The target is 4a-hydroxytetrahydrobiopterin dehydratase.

Target sequence: MMQLEKVFSFNNFEEALAFTNKVGRISEAAGHHPAVLTEWGRVSITWWSHKIRGLHHNDFIMAAKTDAIQTL

Starting nanobody, numbered sequentially along its chain: EVQLQASGGGLVQAGGSLRLSCAASGSIYRVDSMAWYRQSPGKERELVAKSNGRTSYYADSVKGRFTISNDAAKNTVDLQMNSLKPEDTAVYYCNARLIIDPNDLGLFLRVWGQGTQVTVSS

Modelled complex:
């Protein structure tokens, strides 16, 4: 099974947690939910699709939407 | 398409040795890390060893007996298992964290190989 992962760095846990909440909102809006790991100064996000034995185009779309959060 | 192929499992007597191999194939820019996990029936999958080519981690139960090694030229990671015990009996899975796009080093592909059975008889 393949999964897509993106890792984002922050200055502290509070910023990482705030970013995590934004990821939650865009994931809920898209109906495509990742696994999210939030640590001090770091958020790791993992997407996958079991239905197609690999990664789907929507997984890459979600990664790009997540990148857009960080530029705000 | 990126794939991991695990091999080298089998049946061995206690005190014996086995060498597992895991090869990554496909369009890969760089291997970030490779790892071996194992799972016994009714138990959760556990990390056995992990390497990024610079440093290695080992579970306490295998330290001194198992050695992980990378071959960057072949995109392989091997697990040398010595002094095997019946409690090492499990399905062993390799896992790789890969960078596939040199223009996005924060984007990783995580891939699991098919398991290989290791059985250690007493």
């Amino acid at each position: 099974m393949m999964q897509l992962e993106k890792v984002f760095s922050f200055n502290n846990f509070e910023e990482a947690l705030a970013f995590t909440n934004k990821v939650g909102r865009i994931s809920e809006a898209a109906g495509h939910h990742p696994a999210v790991l939030t640590e001090w100064g770091r958020v790791s996000i993992t997407w996958w699709s079991h239905k197609i034995r690999g990664l789907h185009h929507n997984d890459f779309i979600m990664a790009a939407k997540t990148d857009a959060i960080q530029t705000l | 398409e990126v794939q991991l192929q695990a091999s080298g499992g089998g049946l061995v007597q206690a005190g014996g040795s086995l060498r597992l191999s895991c090869a990554a194939s496909g369009s890969i820019y760089r291997v970030d890390s490779m790892a071996w996990y194992r799972q016994s029936p009714g138990k959760e999958r556990e990390l056995v060893a992990k390497s990024n080519g610079r440093t290695s981690y080992y579970a306490d139960s295998v330290k001194g007996r198992f050695t992980i090694s990378n071959d960057a030229a072949k995109n392989t990671v091997d697990l040398q298992m010595n002094s095997l015990k019946p409690e090492d009996t499990a399905v062993y899975y390799c896992n790789a964290r890969l960078i596939i796009d040199p223009n996005d080093l924060g984007l990783f592909l995580r891939v699991w190989g098919q398991g290989t059975q290791v059985t250690v008889s007493s």

All structures and binding outcomes here come from computational prediction and have not been measured.

What happens if two residues in the binder's CDR3 loop change together, Asp104 to Thr and Leu109 to Phe? The pair is predicted to destabilize the complex. In the starting design, Asp104 forms a salt bridge with target Lys6, and Leu109 rests against target Met2. The candidate cannot be placed reliably, so neither edit can be singled out.

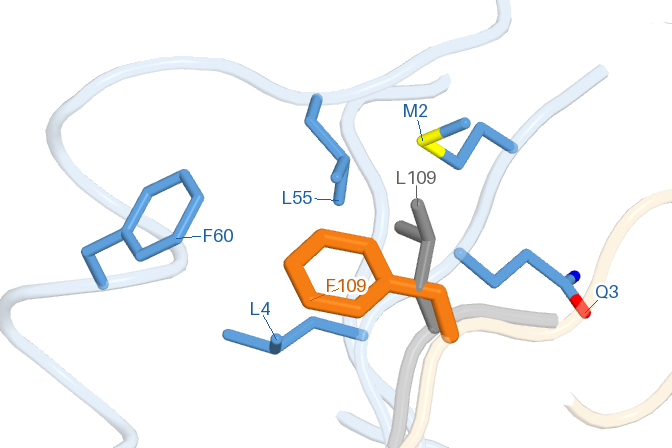
Leu109 to Phe near target Met2, Leu4 and Leu55, with the old side chain gray, the new one orange and target residues blue. Only one of the repeated predictions is pictured each time, with dashes for its possible hydrogen bonds; the text follows the consensus of the predictions, so the two can differ.

How does the starting design respond to Gly106 to Ser with Phe108 to Leu, also in CDR3? The edits are predicted to be tolerated, but bring no gain and are dropped. Ser106 adds a hydrogen bond to target Lys6, while the smaller Leu108 still touches target Glu5 but no longer packs against Val7. Binder Arg110 also loses its salt bridge to Glu5. Both edited positions keep their backbone hydrogen bonds, and the other changes may cancel out.

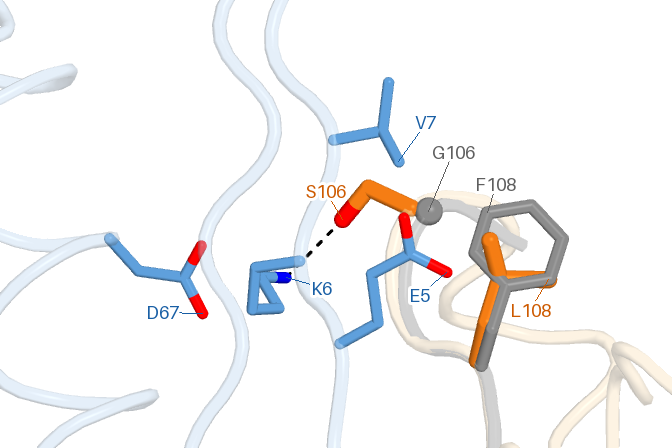
Gly106 to Ser and Phe108 to Leu beside target Glu5, Lys6 and Val7.

What about replacing two CDR3 arginines, Arg97 to Tyr and Arg110 to Lys? This candidate ranks about level and is set aside. Both salt bridges to target Glu5 disappear, and the loop's contacts with target Val7 are reduced. In exchange, Tyr97 packs against Glu5 and hydrogen bonds to it, Lys110 leans on target Gln3, and position 97 no longer holds a positive charge near target Arg42.

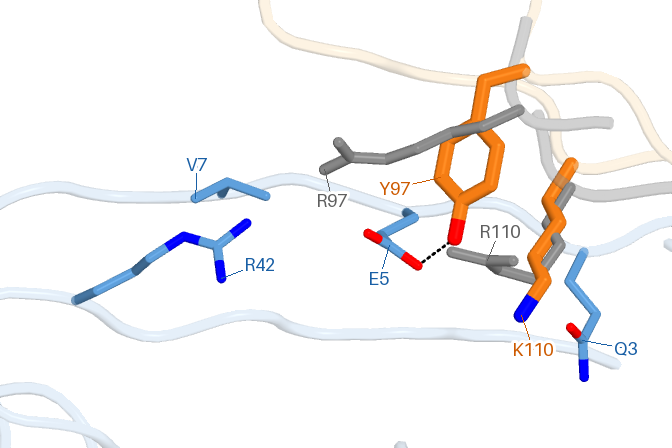
Arg97 to Tyr and Arg110 to Lys with target Gln3, Glu5 and Arg42.

How do two aromatic edits fare, Leu109 to Phe and Arg110 to Tyr? They are computed to be unfavorable. Tyrosine cannot reproduce arginine's salt bridge to target Glu5, and phenylalanine brings extra bulk toward target Met2. Without a dependable model the cause stays open, though both candidates with Phe109 have now lost ground.

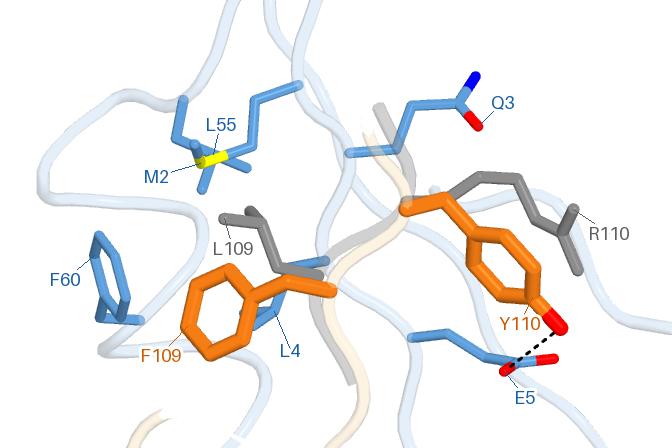
Leu109 to Phe and Arg110 to Tyr near target Met2, Gln3 and Glu5.

What does Gly106 to Asn do alone? It is predicted to stabilize the complex, and this becomes the working design. The backbone hydrogen bond to target Val7 persists and no new contact appears in this model, so the contacts do not explain the gain. Asparagine is less flexible than glycine and might steady the loop.

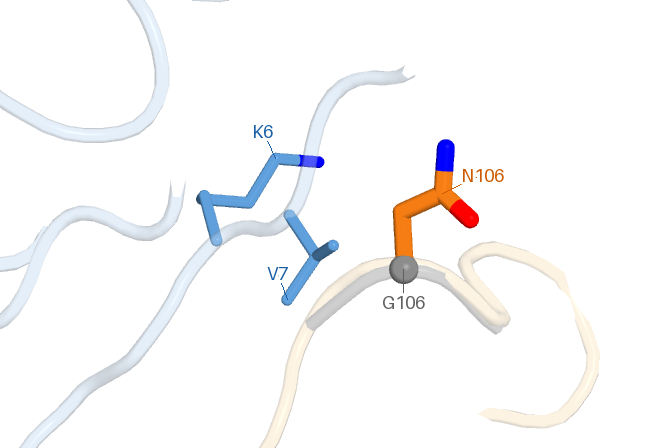
Gly106 to Asn beside target Lys6 and Val7.

From there, what follows from Asn106 to Arg with Leu107 to Tyr? The pair is predicted to be severely damaging. Leu107 had been packing against Leu4 and Lys6 on a target strand. No trustworthy arrangement emerges for the candidate, although a positive arginine near Lys6 is one plausible problem.

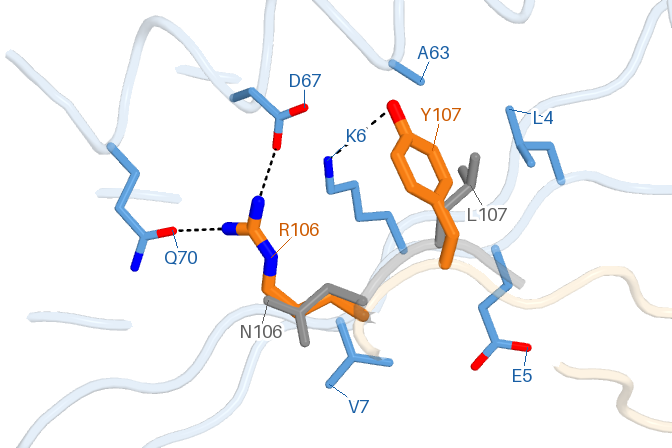
Asn106 to Arg and Leu107 to Tyr among target Leu4, Lys6, Val7 and Asp67.

And Leu107 to Tyr by itself? It ranks lower, though less drastically, suggesting that Arg106 added to the previous loss. Tyr107 keeps leucine's contacts and reaches Ala63 and Asp67 on a target helix, hydrogen bonding to Asp67. These additions do not account for the decline, and they show that more contacts need not make a better design.

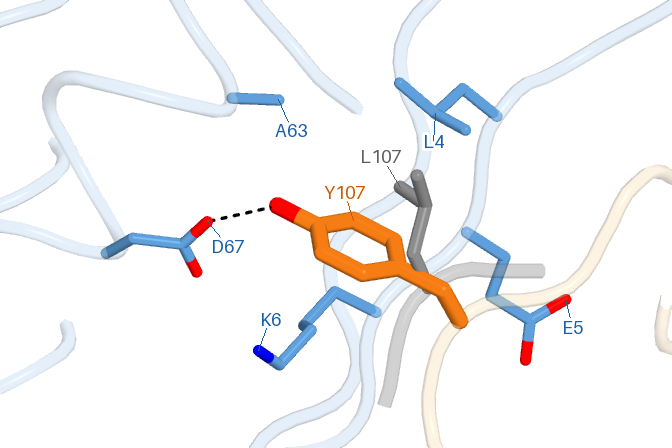
Leu107 to Tyr with target Leu4, Lys6, Ala63 and Asp67.

What is the effect of Arg110 to Asn? It is predicted to be tolerated, with no real change, and the working design stands. A neutral hydrogen bond to target Glu5 replaces the salt bridge, and the backbone bond to target Gln3 survives. Position 110 apparently does not require a charge.

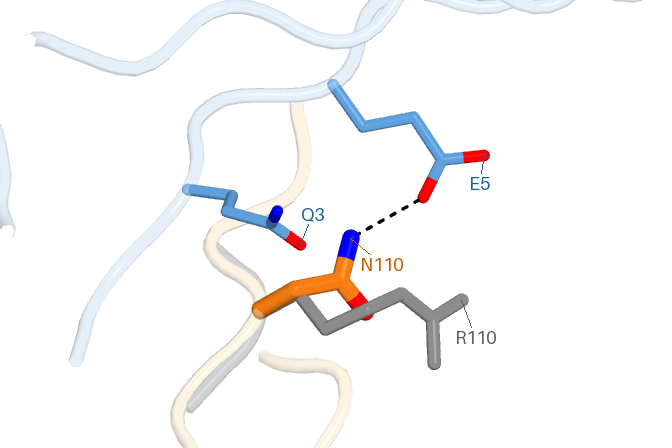
Arg110 to Asn beside target Gln3 and Glu5.

How does Arg97 to Phe compare? This edit is computed to be unfavorable. The ring packs against target Glu5 but offers its carboxylate neither a charge nor a hydrogen bond. Since the earlier candidate with Tyr97 held level, a polar partner for Glu5 may be what is missing.

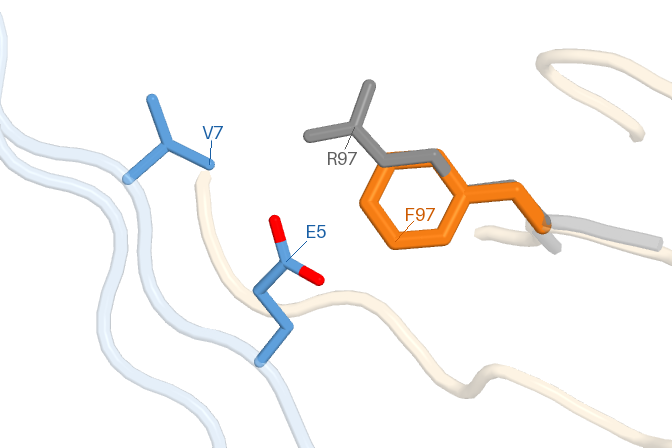
Arg97 to Phe near target Glu5 and Val7.

What comes of Arg97 to Gln together with Leu109 to Gly? The combination is predicted to destabilize the complex. Gln97 retains a hydrogen bond to target Glu5, but glycine, having no side chain, only grazes target Met2 and Gln3. Binder framework residue Trp112 also loses its backbone bond to target Met1. Lost hydrophobic packing is a likely factor, though the missing salt bridge may matter too.

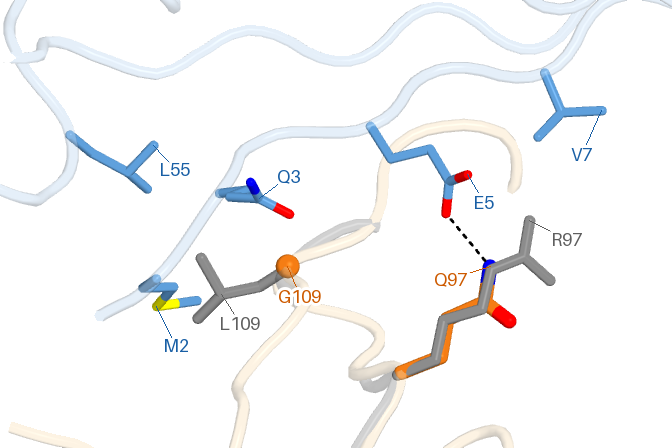
Arg97 to Gln and Leu109 to Gly with target Met2, Gln3 and Glu5.

Where does Leu109 to Lys leave the design? It ranks lower. Lysine still lies against target Met2 and extends to target Leu55, but both are hydrophobic. Bringing a charged group into such surroundings probably costs more than the extra contact returns.

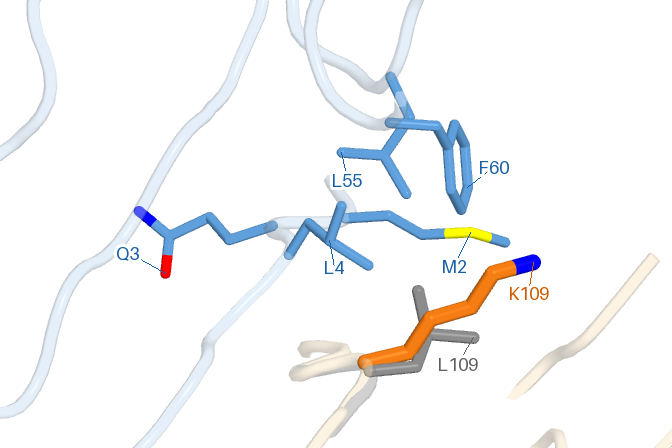
Leu109 to Lys near target Met2, Leu4 and Leu55.

What happens with Leu107 to Phe? The edit is predicted to be damaging. No reliable model shows what replaces leucine's packing on target Leu4 and Lys6. Taken with the tyrosine result, it suggests that this spot suits a flexible aliphatic side chain better than a rigid ring.

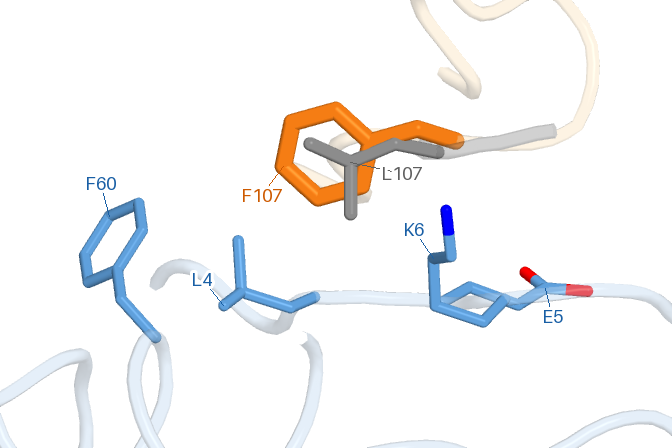
Leu107 to Phe with target Leu4, Lys6 and Phe60.

How do Arg97 to Ser and Leu109 to Asn perform together? They are computed to be strongly unfavorable. Serine cannot form arginine's salt bridge with target Glu5, and polar asparagine is a poor chemical match for target Met2. Either could contribute, but the candidate's placement is too uncertain to say.

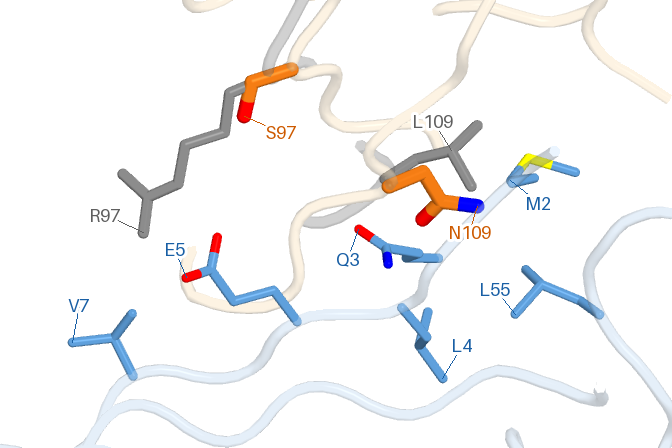
Arg97 to Ser and Leu109 to Asn near target Met2, Glu5 and Val7.

What does Arg110 to Lys do as a single edit? It is predicted to be advantageous and joins Asn106 in the working design. Lys110 keeps the backbone bond to target Gln3 and packs against Glu5 in place of the salt bridge, while binder Arg97 remains available to pair with that glutamate. The slimmer side chain may fit more easily, though the contacts give no clear reason.

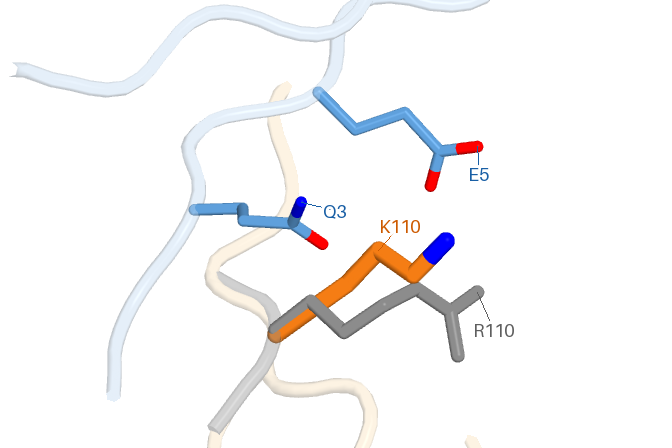
Arg110 to Lys beside target Gln3 and Glu5.

What about Leu107 to Ile with Phe108 to His? This candidate ranks far lower. Isoleucine branches closer to the backbone, which could disturb packing on target Leu4 and Lys6, and histidine is more polar than the ring that covered target Val7. With no credible model of the complex, both explanations are conjecture.

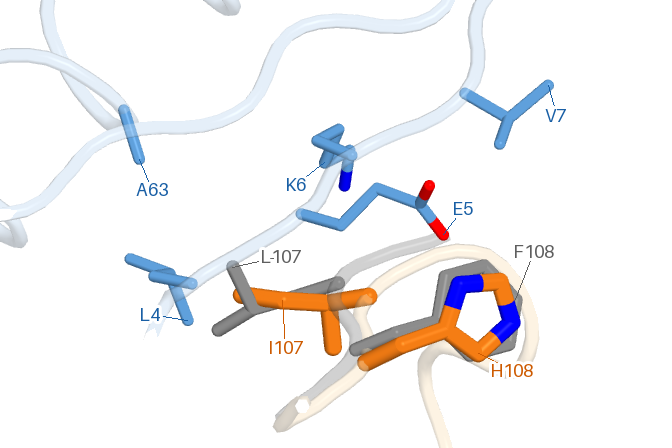
Leu107 to Ile and Phe108 to His along target Leu4, Glu5, Lys6 and Val7.

How does Asn106 to Ser combine with Leu107 to Tyr? The pair is predicted to destabilize the complex. In the current working design, Asn106 hydrogen bonds to target Lys6 and makes a side-chain bond to the Val7 backbone. Serine keeps the former but loses the latter. Tyr107 again reaches target Ala63 and Asp67, and since it lowered the ranking alone before, serine's share is unclear.

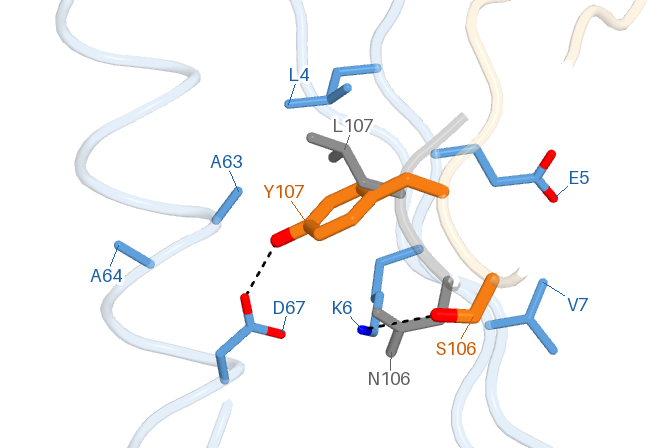
Asn106 to Ser and Leu107 to Tyr with target Lys6, Val7, Ala63 and Asp67.

What results from Asp104 to Gln with Val111 to Leu, both in CDR3? They are computed to be favorable, and both enter the working design. Gln104 trades the salt bridge with target Lys6 for a hydrogen bond and removes a negative charge near target Asp67. Leu111 packs on target Met2, as valine did. The bonds from binder Asn106 to Lys6 and from binder Trp112 to Met1 are lost. Reduced repulsion or fuller hydrophobic packing could explain the gain, but the edits were not tried separately.

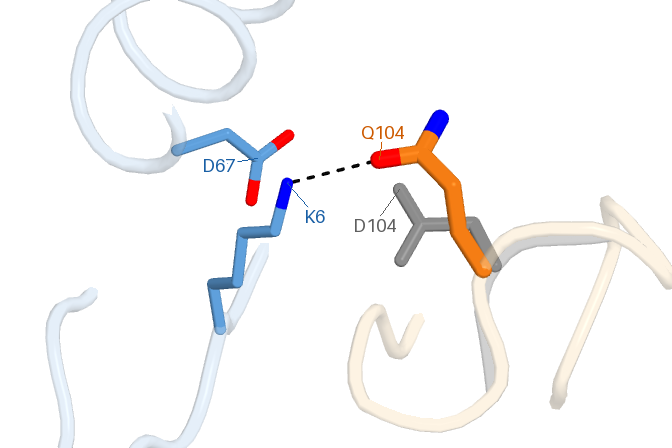
Asp104 to Gln with target Lys6 and Asp67.

What does Asn106 to Asp do? It is predicted to be severely damaging. Aspartate gains a salt bridge with target Lys6, but puts a negative charge near target Asp67 and loses the side-chain bond to the Val7 backbone. The two residues are almost the same shape, so the charge and the lost hydrogen bond donor are the likely causes.

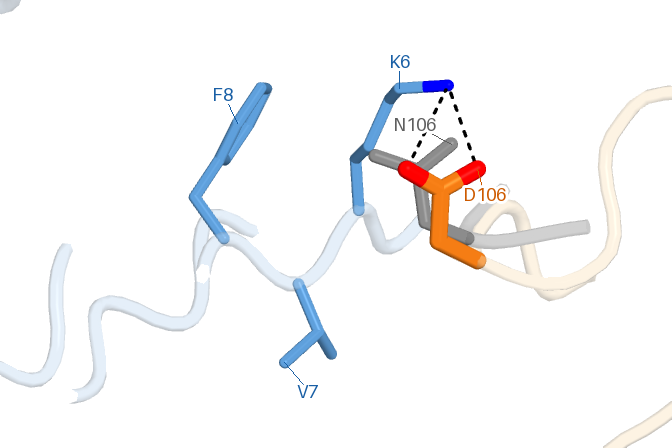
Asn106 to Asp beside target Lys6, Val7 and Phe8.

The best design overall carries Asp104 to Gln, Gly106 to Asn, Arg110 to Lys and Val111 to Leu. It ranks far above the start, and its predicted interface is moderately confident.

Final sequence: EVQLQASGGGLVQAGGSLRLSCAASGSIYRVDSMAWYRQSPGKERELVAKSNGRTSYYADSVKGRFTISNDAAKNTVDLQMNSLKPEDTAVYYCNARLIIDPNQLNLFLKLWGQGTQVTVSS

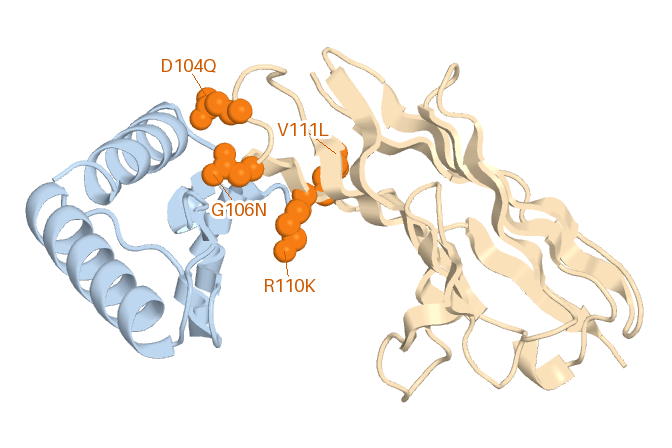
The final complex, with the target pale blue, the binder pale orange and the changed side chains as orange spheres.

For this target, the predictions favor a CDR3 that runs along the strand from Gln3 to Val7, held by backbone hydrogen bonds from binder positions 106, 108 and 110. They favor leucine at 107 against target Leu4 and Lys6, phenylalanine at 108 over Glu5 and Val7, and aliphatic side chains at 109 and 111 against Met2. Target Glu5 is well served by binder Arg97, with lysine preferred at 110. Near target Lys6 and Asp67, neutral amides do best: asparagine at 106 and, with less certainty, glutamine at 104.

The predictions argue against aromatic rings at binder position 107, a charge at 106, phenylalanine at 97, and any of the tested replacements for Leu109. An added salt bridge or contact is worth judging by its neighbors, since candidates that gained one sometimes ranked lower.